# Fitting an antibody to a polar patch on acylphosphatase

A surface rich in charged and polar side chains is awkward to bind. Water already satisfies those groups, so an antibody must replace the hydrogen bonds it displaces while finding some nonpolar surface to bury. This site on an acylphosphatase from Planctomycetota posed that problem across a helical stretch and the neighboring strands.

The target sequence: MKTERKIFRYRGDVQGVGFRANAISQARGLRVAGFVKNEPDGDVTMDVQGPVESVEELAQRVAASMEFKINETLVDTREPLADRKGFKIRY

The starting antibody Fv: VH: QVQLQQSGPRLVRPSQTLSLTCAISGDSVTNRKYTWSWIRQSPSRGLEWLGRTLYSGRFKNDYAVSVKSRITVNPDTSRNQFTLQLNSVTPEDTALYYCARGVVLKKAFDIWGQGTLVTVSS VL: QSALTQPASVSGSPGQSITISCTGTSSNIGSYNRVSWYQQHPDKAPKVLLYEFSKRASGVSSRFSGSKSGNTASLTISGLQAEDQADYHCSSRASNGKWVFGGGTKLTVL

Predicted complex (target, then binder):
């Protein structure tokens, strides 16, 4: 089971609409760690790592549930970080 | 491959309900990557998006403002299909009706049914 | 009528380039990258050519290209061929989440 880490940058009408709370809810039952946060420029960043299938499932759940709010999604792949626990809102 | 097959009546009387079915083969109506839309086309108005259903843990529907009071899009997971129900039709609803698969990440309709010409006439 | 404005018709000769415009507002084109373009031959369903205003769908010739400036998206067809004779539609997802279409453009190849 391979661990991957992806950083998603969501652009659009994504702040002030419950995006971060929705991302936390969509992660229910998935073995993922990381965070979701608002950026000063109006974007939302989701930095998430876990099994490849769990990261891809979370990304699909978020894309579907916030479908009309997201204009563009930028994806970057990074090395997994050690000692990450939980998936939470970062302020 | 993925195909959308339409069925339903071609003639509907004014004030009645227009019902069309779109059967999906090669994919699932519960696939979170896709939306399932109805789009119609007439010579005077061109292409007009009517509404869609989208699975994201539950089905979520969205409709064009112009038909919101009359339209329902119903997914059916057991038959792997989705239906259009348009109530209280008038001759202005005469059109070629398409079902279409939308791609969530691309914001575009990549697979279309064959089309069903529906005439609303007394 | 249509939320997006396209010319009713355009024409060109084989080998030339033509451009079809699609003009909307900031709420449906200008603030977003959600424009898609469709080709429709007579008696056929539309077929997606471009999405995100400029990205080609799978199997679409590089003769089809797209751009966006302000509230106007453009489809350019280079090296015009007889089979390009068709109707062309633009579409976008507006800020309210609804899809809107242009009125369509009939391309004639002379």
């Amino acid at each position: 089971m391979k661990t991957e880490r992806k950083i998603f940058r969501y652009r659009g009408d994504v702040q002030g609409v419950g995006f971060r709370a929705n991302a936390i809810s969509q992660a229910r039952g998935l073995r993922v760690a990381g965070f979701v946060k608002n950026e000063p420029d109006g974007d939302v960043t989701m930095d998430v790592q876990g099994p490849v299938e769990s990261v891809e499932e979370l990304a699909q759940r978020v894309a579907a549930s916030m479908e009309f709010k997201i204009n563009e999604t930028l994806v970057d792949t990074r090395e997994p970080l050690a000692d990450r626990k939980g998936f939470k809102i970062r302020y | 491959q993925v195909q959308l097959q339409q069925s339903g009546p071609r003639l509907v009387r004014p004030s009645q309900t227009l019902s069309l079915t779109c059967a999906i083969s090669g994919d699932s109506v519960t696939n979170r990557k896709y939306t399932w839309s109805w789009i119609r086309q007439s010579p005077s108005r061109g292409l007009e998006w009517l509404g869609r259903t989208l699975y994201s843990g539950r089905f979520k529907n969205d409709y064009a403002v112009s038909v919101k009071s009359r339209i329902t899009v119903n997914p059916d997971t057991s038959r792997n299909q989705f239906t259009l129900q348009l109530n209280s039709v008038t001759p202005e609803d005469t059109a070629l009706y398409y079902c279409a698969r939308g791609v969530v990440l691309k914001k575009a309709f990549d697979i279309w049914g064959q089309g069903t010409l529906v005439t609303v006439s007394s | 009528q249509s939320a997006l404005t396209q010319p009713a018709s355009v024409s060109g000769s084989p080998g030339q380039s033509i451009t079809i415009s699609c003009t909307g507002t900031s709420s449906n084109i200008g603030s977003y990258n959600r424009v898609s373009w469709y080709q429709q031959h007579p008696d056929k369903a539309p077929k997606v050519l471009l999405y995100e205003f400029s990205k080609r769908a799978s199997g679409v010739s590089s003769r089809f290209s797209g751009s966006k400036s302000g509230n106007t998206a453009s489809l350019t067809i280079s090296g015009l061929q007889a089979e390009d004779q068709a109707d062309y539609h633009c579409s976008s997802r507006a800020s309210n989440g609804k899809w809107v279409f242009g009125g369509g453009t009939k391309l004639t190849v002379l």

All structures and binding effects here were computed rather than measured, and could be wrong. HC and LC mark the antibody's heavy and light chains, and numbering is sequential along each chain. Each mutant was built on and compared with the template, meaning the best design up to that point.

## 1. HC R32S

Applied to the starting design, HC R32S was predicted to be detrimental to binding. In CDR-H1, the arginine had formed a salt bridge with target E57 and rested against target R61, despite their like charges. The serine mutant could not be placed reliably on the target. Serine is probably too short to replace those contacts, and relief from repulsion apparently did not compensate.

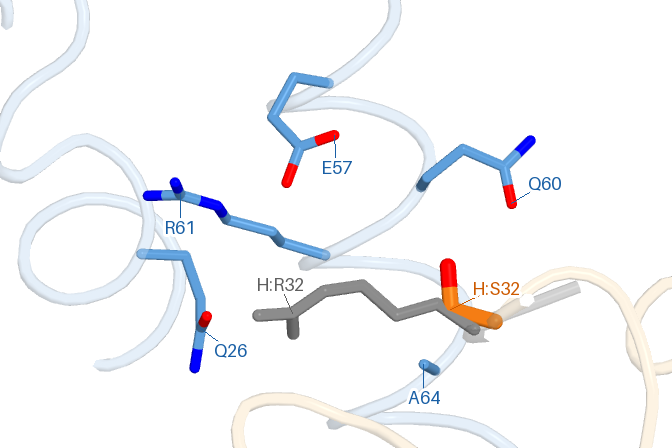
HC R32S, with the old side chain in gray, the new one in orange, and target Q26, E57, Q60, R61 and A64 in blue. Only one of the repeated predictions is pictured each time, with dashes for its possible hydrogen bonds; the text counts only contacts that most of the models share.

## 2. HC V29I + HC Y55L + LC A94V

The antibody with HC V29I + HC Y55L + LC A94V was expected to bind far less avidly than the template. HC Y55 in CDR-H2 had only grazed target A64, while HC V29 in CDR-H1 and LC A94 in CDR-L3 had no lasting contact. The mutant gave no dependable model of the complex, and the old contacts do not explain so large a loss.

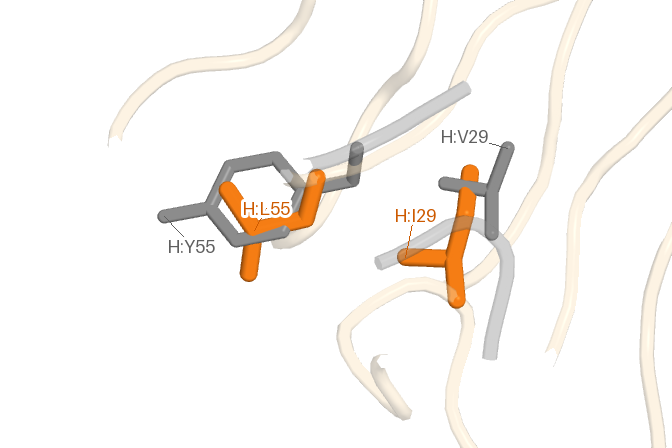
HC Y55L and HC V29I, with no target residue close enough to be drawn.

## 3. HC R32Y + HC L54I + LC R34G

With HC R32Y + HC L54I + LC R34G in place, predicted binding improved, and this mutant became the template. HC Y32 traded the salt bridge to target E57 for a hydrogen bond, lay against target Q60 and A64, and removed a positive charge beside target R61. HC I54 in CDR-H2 kept leucine's contacts with target A64 and E67. LC G34 in CDR-L1 gave up a hydrogen bond to target N71.

The antibody also shifted. HC K60 and LC R93 gained hydrogen bonds to the target backbone at S65 and E67, respectively, and HC L105 met target Q60. HC V104 left target E67, and LC N33 lost its backbone hydrogen bond to target N71. No single substitution can be given the credit.

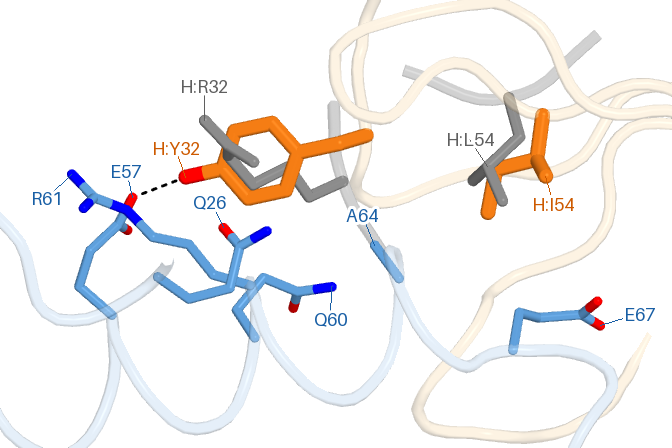
HC R32Y and HC L54I with target Q26, E57, Q60, R61, A64 and E67.

## 4. HC Y32R + HC K33L + HC I54A

The computed effect of HC Y32R + HC K33L + HC I54A on binding was strongly detrimental. All three template residues had touched the target's helical stretch: HC Y32 at E57, Q60 and A64, HC K33 at Q60, and HC I54 at A64 and E67. No trustworthy arrangement emerged for the mutant, and the loss could not be divided among the substitutions.

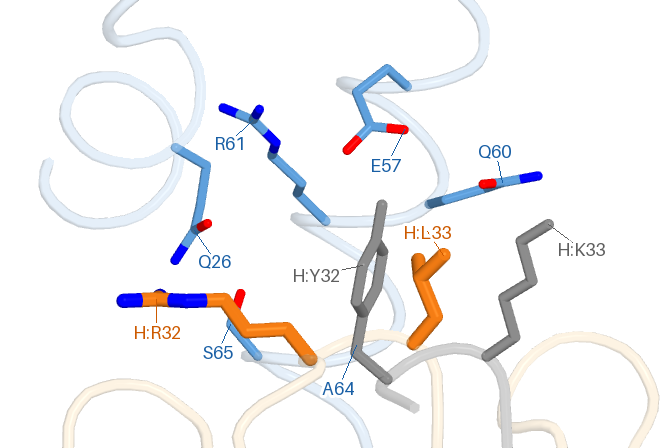
HC Y32R and HC K33L with target Q26, E57, Q60, R61, A64 and S65.

## 5. HC K60A

HC K60A was predicted to be neutral for binding, and the template stayed. The CDR-H2 lysine had donated a hydrogen bond to the backbone of target S65, whereas alanine settled against target F68. The new nonpolar contact may have offset the lost bond, or the bond may have been worth little.

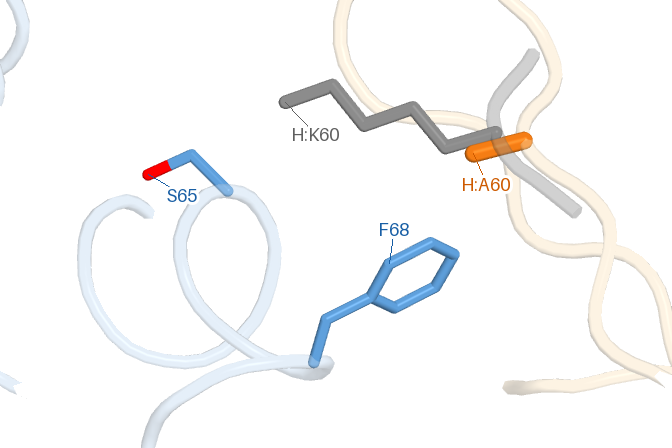
HC K60A with target S65 and F68.

## 6. LC S31K

The antibody with LC S31K was expected to bind about as avidly as the template, and the change was not kept. Serine and lysine at this CDR-L1 position both merely brushed target E72. No salt bridge appeared, a reminder that opposite charges can be neighbors without pairing.

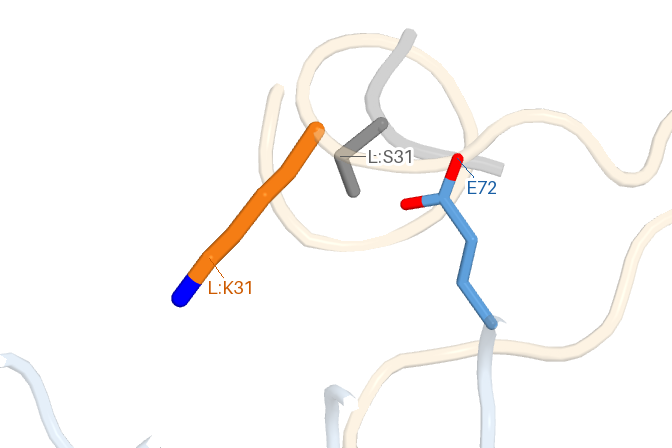
LC S31K with target E72.

## 7. LC R93V

With LC R93V in place, the target was predicted to be engaged far worse than by the template. This CDR-L3 arginine had lain along target E67, forming a salt bridge with its side chain and a hydrogen bond with its backbone. Valine's short, nonpolar side chain can make neither bond, which may be why the mutant had no well-defined position on the target.

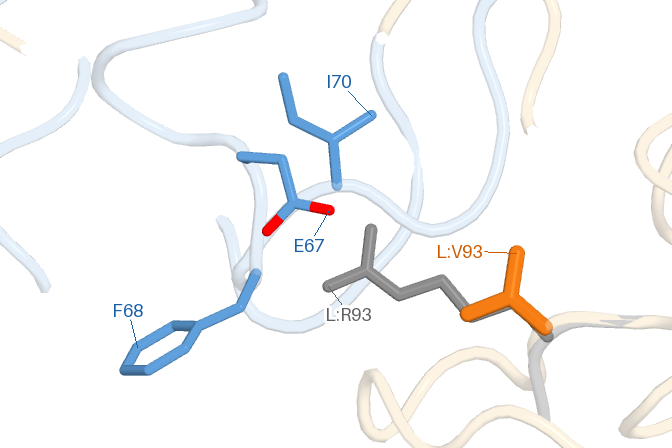
LC R93V laid onto the template's pose, with target E67, F68 and I70.

## 8. LC S31K + LC Y32N + LC R93G

The modelled effect of LC S31K + LC Y32N + LC R93G on binding was detrimental. LC G93 lost arginine's hold on target E67 and only skimmed target F68. LC N32 kept a trace of tyrosine's contact with target N71, and LC K31 brushed target D13 and N71.

Elsewhere, HC Y32 and HC S56 left target A64 and HC I54 left target E67, while HC V104 reached target A64 and LC W99 reached target F68. The missing arginine probably contributed, though the contacts do not show why the penalty was milder than with valine.

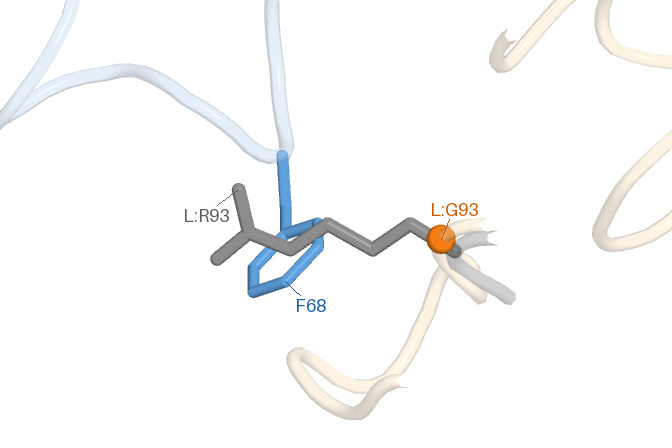
LC R93G with target F68, the template laid onto the mutant's pose.

## 9. HC K33L

Applied alone, HC K33L was predicted to be highly detrimental to binding. The CDR-H1 lysine had leaned on target Q60, and the leucine mutant could not be positioned with confidence. This substitution could therefore have sufficed for the loss in mutant 4. Lysine's reach or charge may matter here, although its modest contact does not explain the size of the effect.

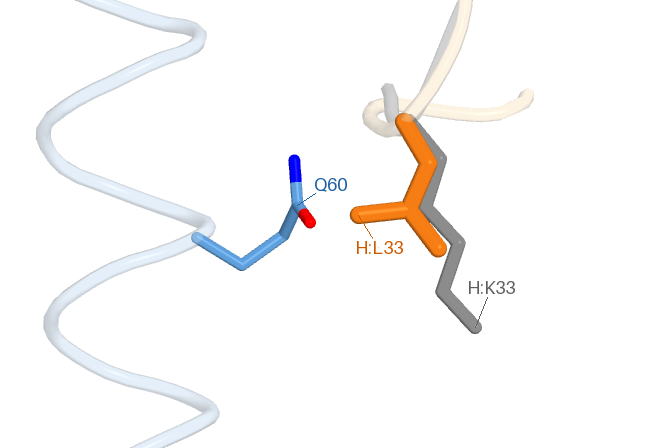
HC K33L laid onto the template's pose, with target Q60.

## 10. LC S31Y + LC Y32T + LC R93Y

The antibody with LC S31Y + LC Y32T + LC R93Y was expected to bind far less avidly than the template. Beforehand, LC S31 had grazed target E72, LC Y32 had rested on target N71, and LC R93 had bonded to target E67. The new complex was too uncertain to interpret. Tyrosine cannot supply arginine's charge, but the CDR-L1 substitutions may also have hurt.

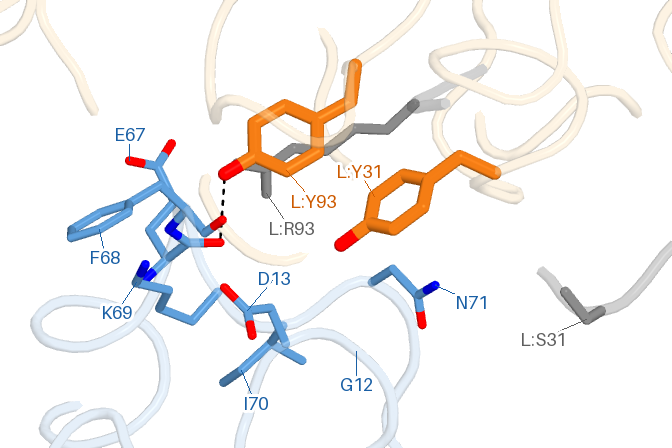
LC R93Y and LC S31Y with target G12, D13, E67, F68, K69, I70 and N71.

## 11. LC W99Y

With LC W99Y in place, the target was predicted to be engaged better, and this mutant became the template. The CDR-L3 tryptophan had made no consistent contact, and tyrosine only just reached target E67. The clearer gains were in the heavy chain, where HC I54 met target F68 and HC V104 regained target E67. The smaller ring may have let neighboring loops settle closer.

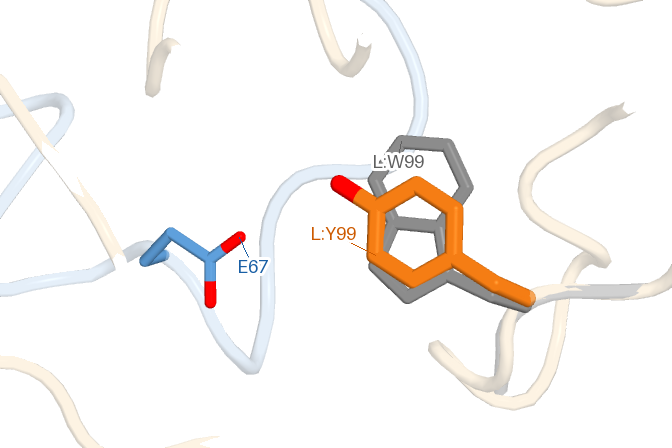
LC W99Y with target E67.

## 12. LC G34T

The computed effect of LC G34T on binding was strongly favorable, and it was carried into the template. Glycine had made no stable contact, and threonine touched target N71 only lightly. Nearby, however, LC S31 gained a backbone hydrogen bond with target R11, and LC N33 gained a hydrogen bond to target E72. Threonine restricts the backbone much more than glycine does, so it plausibly steadied CDR-L1 in a shape suited to the target's strands.

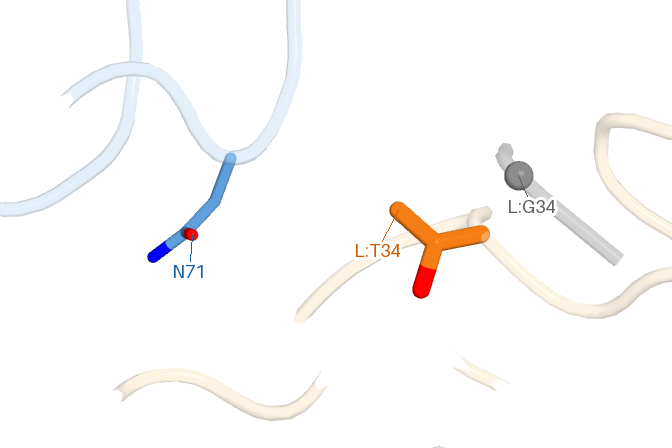
LC G34T with target N71.

## 13. LC R93Q

Applied to this template, LC R93Q was predicted to be severely detrimental to binding. By now the arginine was hydrogen bonding to the target backbone at E67, F68 and I70, besides its salt bridge and close fit with E67. Glutamine managed only a hydrogen bond to target E67.

HC K107 picked up the backbone of target I70, but HC R52 lost its snug fit against target E67, and HC I54 and HC K60 left target F68. Polarity alone seemed a poor substitute for arginine's charge, reach and array of donors.

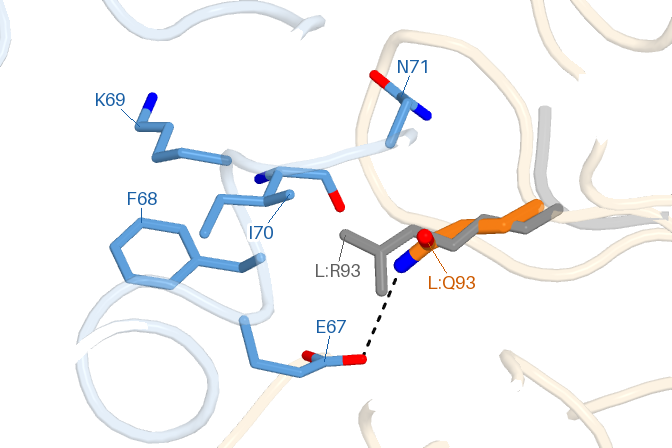
LC R93Q with target E67, F68, K69, I70 and N71.

## 14. LC G97E

The antibody with LC G97E was expected to bind far less avidly than the template. The CDR-L3 glycine had skimmed target F68 and N71, whereas glutamate found no steady partner. LC R93 and LC K98 gained contact with target F68, HC Y32 moved from target R61 and A64 onto E57, and HC R52 no longer nestled against target E67. Added bulk, negative charge or lost flexibility may have disturbed how the antibody sat.

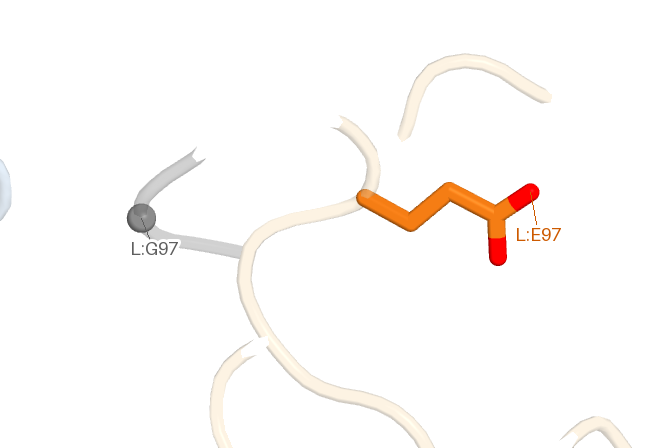
LC G97E, the template laid onto the mutant's pose, with no target residue near enough to be drawn.

## 15. LC Y32Q + LC T34S + LC R93L

With LC Y32Q + LC T34S + LC R93L in place, predicted binding was far worse than the template's. The mutant lacked the LC Y32 ring that had covered target R11, N71 and E72, the threonine beside target N71, and the arginine bonded to target E67, F68 and I70. No reliable complex emerged. The result fitted the other LC R93 replacements without isolating a cause.

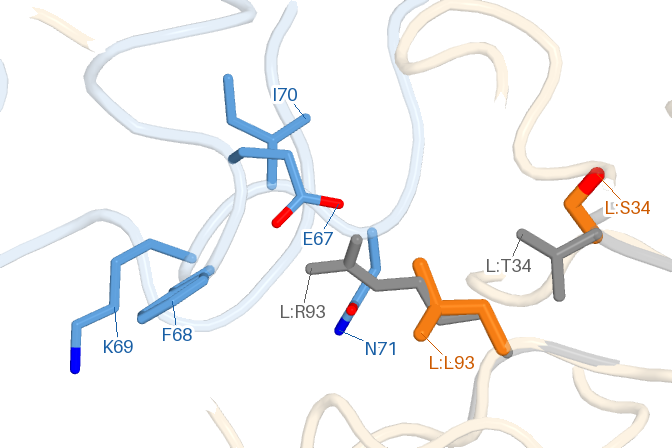
LC R93L and LC T34S laid onto the template's pose, with target E67, F68, K69, I70 and N71.

## 16. HC Y32R + HC I54A + HC V104I

The modelled effect of HC Y32R + HC I54A + HC V104I on binding was detrimental. HC R32 made a backbone hydrogen bond with target Q60, but lost tyrosine's bond to target E57 and its fit along the helix, and put a like charge near target R61. HC A54 kept target F68 but lost A64 and E67. In CDR-H3, HC I104 added target A64 to valine's contacts with A63 and E67.

HC S56 replaced HC K60 in bonding to the backbone of target S65, LC N33 gained a backbone hydrogen bond with target E72, and HC R52 lost its close fit with target E67 and F68. The gains apparently did not cover the losses.

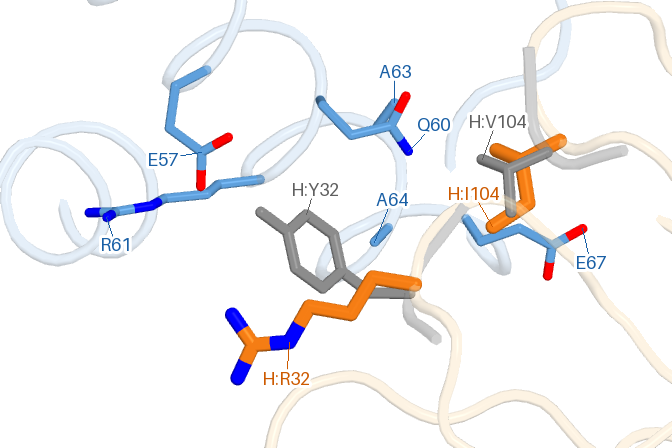
HC Y32R and HC V104I with target E57, Q60, R61, A63, A64 and E67.

## What this target wants from a binder

The best design was mutant 12, which carried HC R32Y + HC L54I + LC R34T + LC W99Y relative to the start. It was predicted to bind far better than the starting antibody, with a confidently modelled interface.

Its sequence: VH: QVQLQQSGPRLVRPSQTLSLTCAISGDSVTNYKYTWSWIRQSPSRGLEWLGRTIYSGRFKNDYAVSVKSRITVNPDTSRNQFTLQLNSVTPEDTALYYCARGVVLKKAFDIWGQGTLVTVSS VL: QSALTQPASVSGSPGQSITISCTGTSSNIGSYNTVSWYQQHPDKAPKVLLYEFSKRASGVSSRFSGSKSGNTASLTISGLQAEDQADYHCSSRASNGKYVFGGGTKLTVL

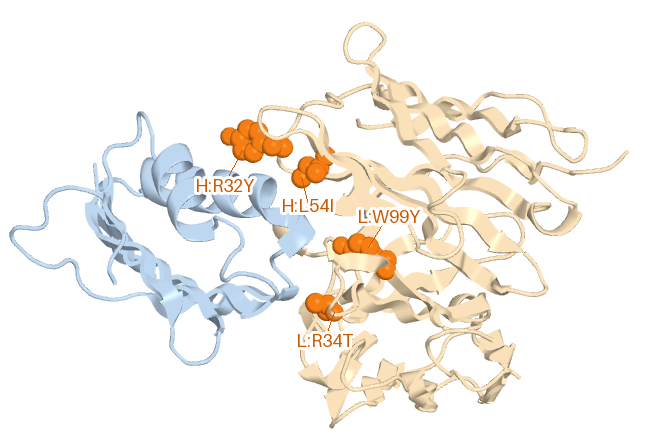
The whole final complex, with the target in pale blue, the antibody in pale orange, and side chains that differ from the start as orange spheres.

The predictions favored an interface centered on target E67. Arginine at LC 93 paired with that charge and bonded to the adjacent backbone, and every mutant replacing it fared worse. HC R52 also formed a salt bridge there, while branched nonpolar side chains at HC 54 and HC 104 together covered target A63, A64, E67 and F68. Toward target E57 and Q60, the predictions favored lysine over leucine at HC 33. They also leaned toward tyrosine at HC 32, although neither it nor isoleucine at HC 54 was tested alone.

On the light chain, tyrosine at LC 32 lay across the target's strands, and the predictions favored threonine over glycine at LC 34 and tyrosine over tryptophan at LC 99, both seemingly by helping other residues make contact. HC 60 tolerated alanine, and LC 31 tolerated lysine. The changes to avoid, by these predictions, were an uncharged residue at LC 93, serine at HC 32, leucine at HC 33 and glutamate in place of glycine at LC 97.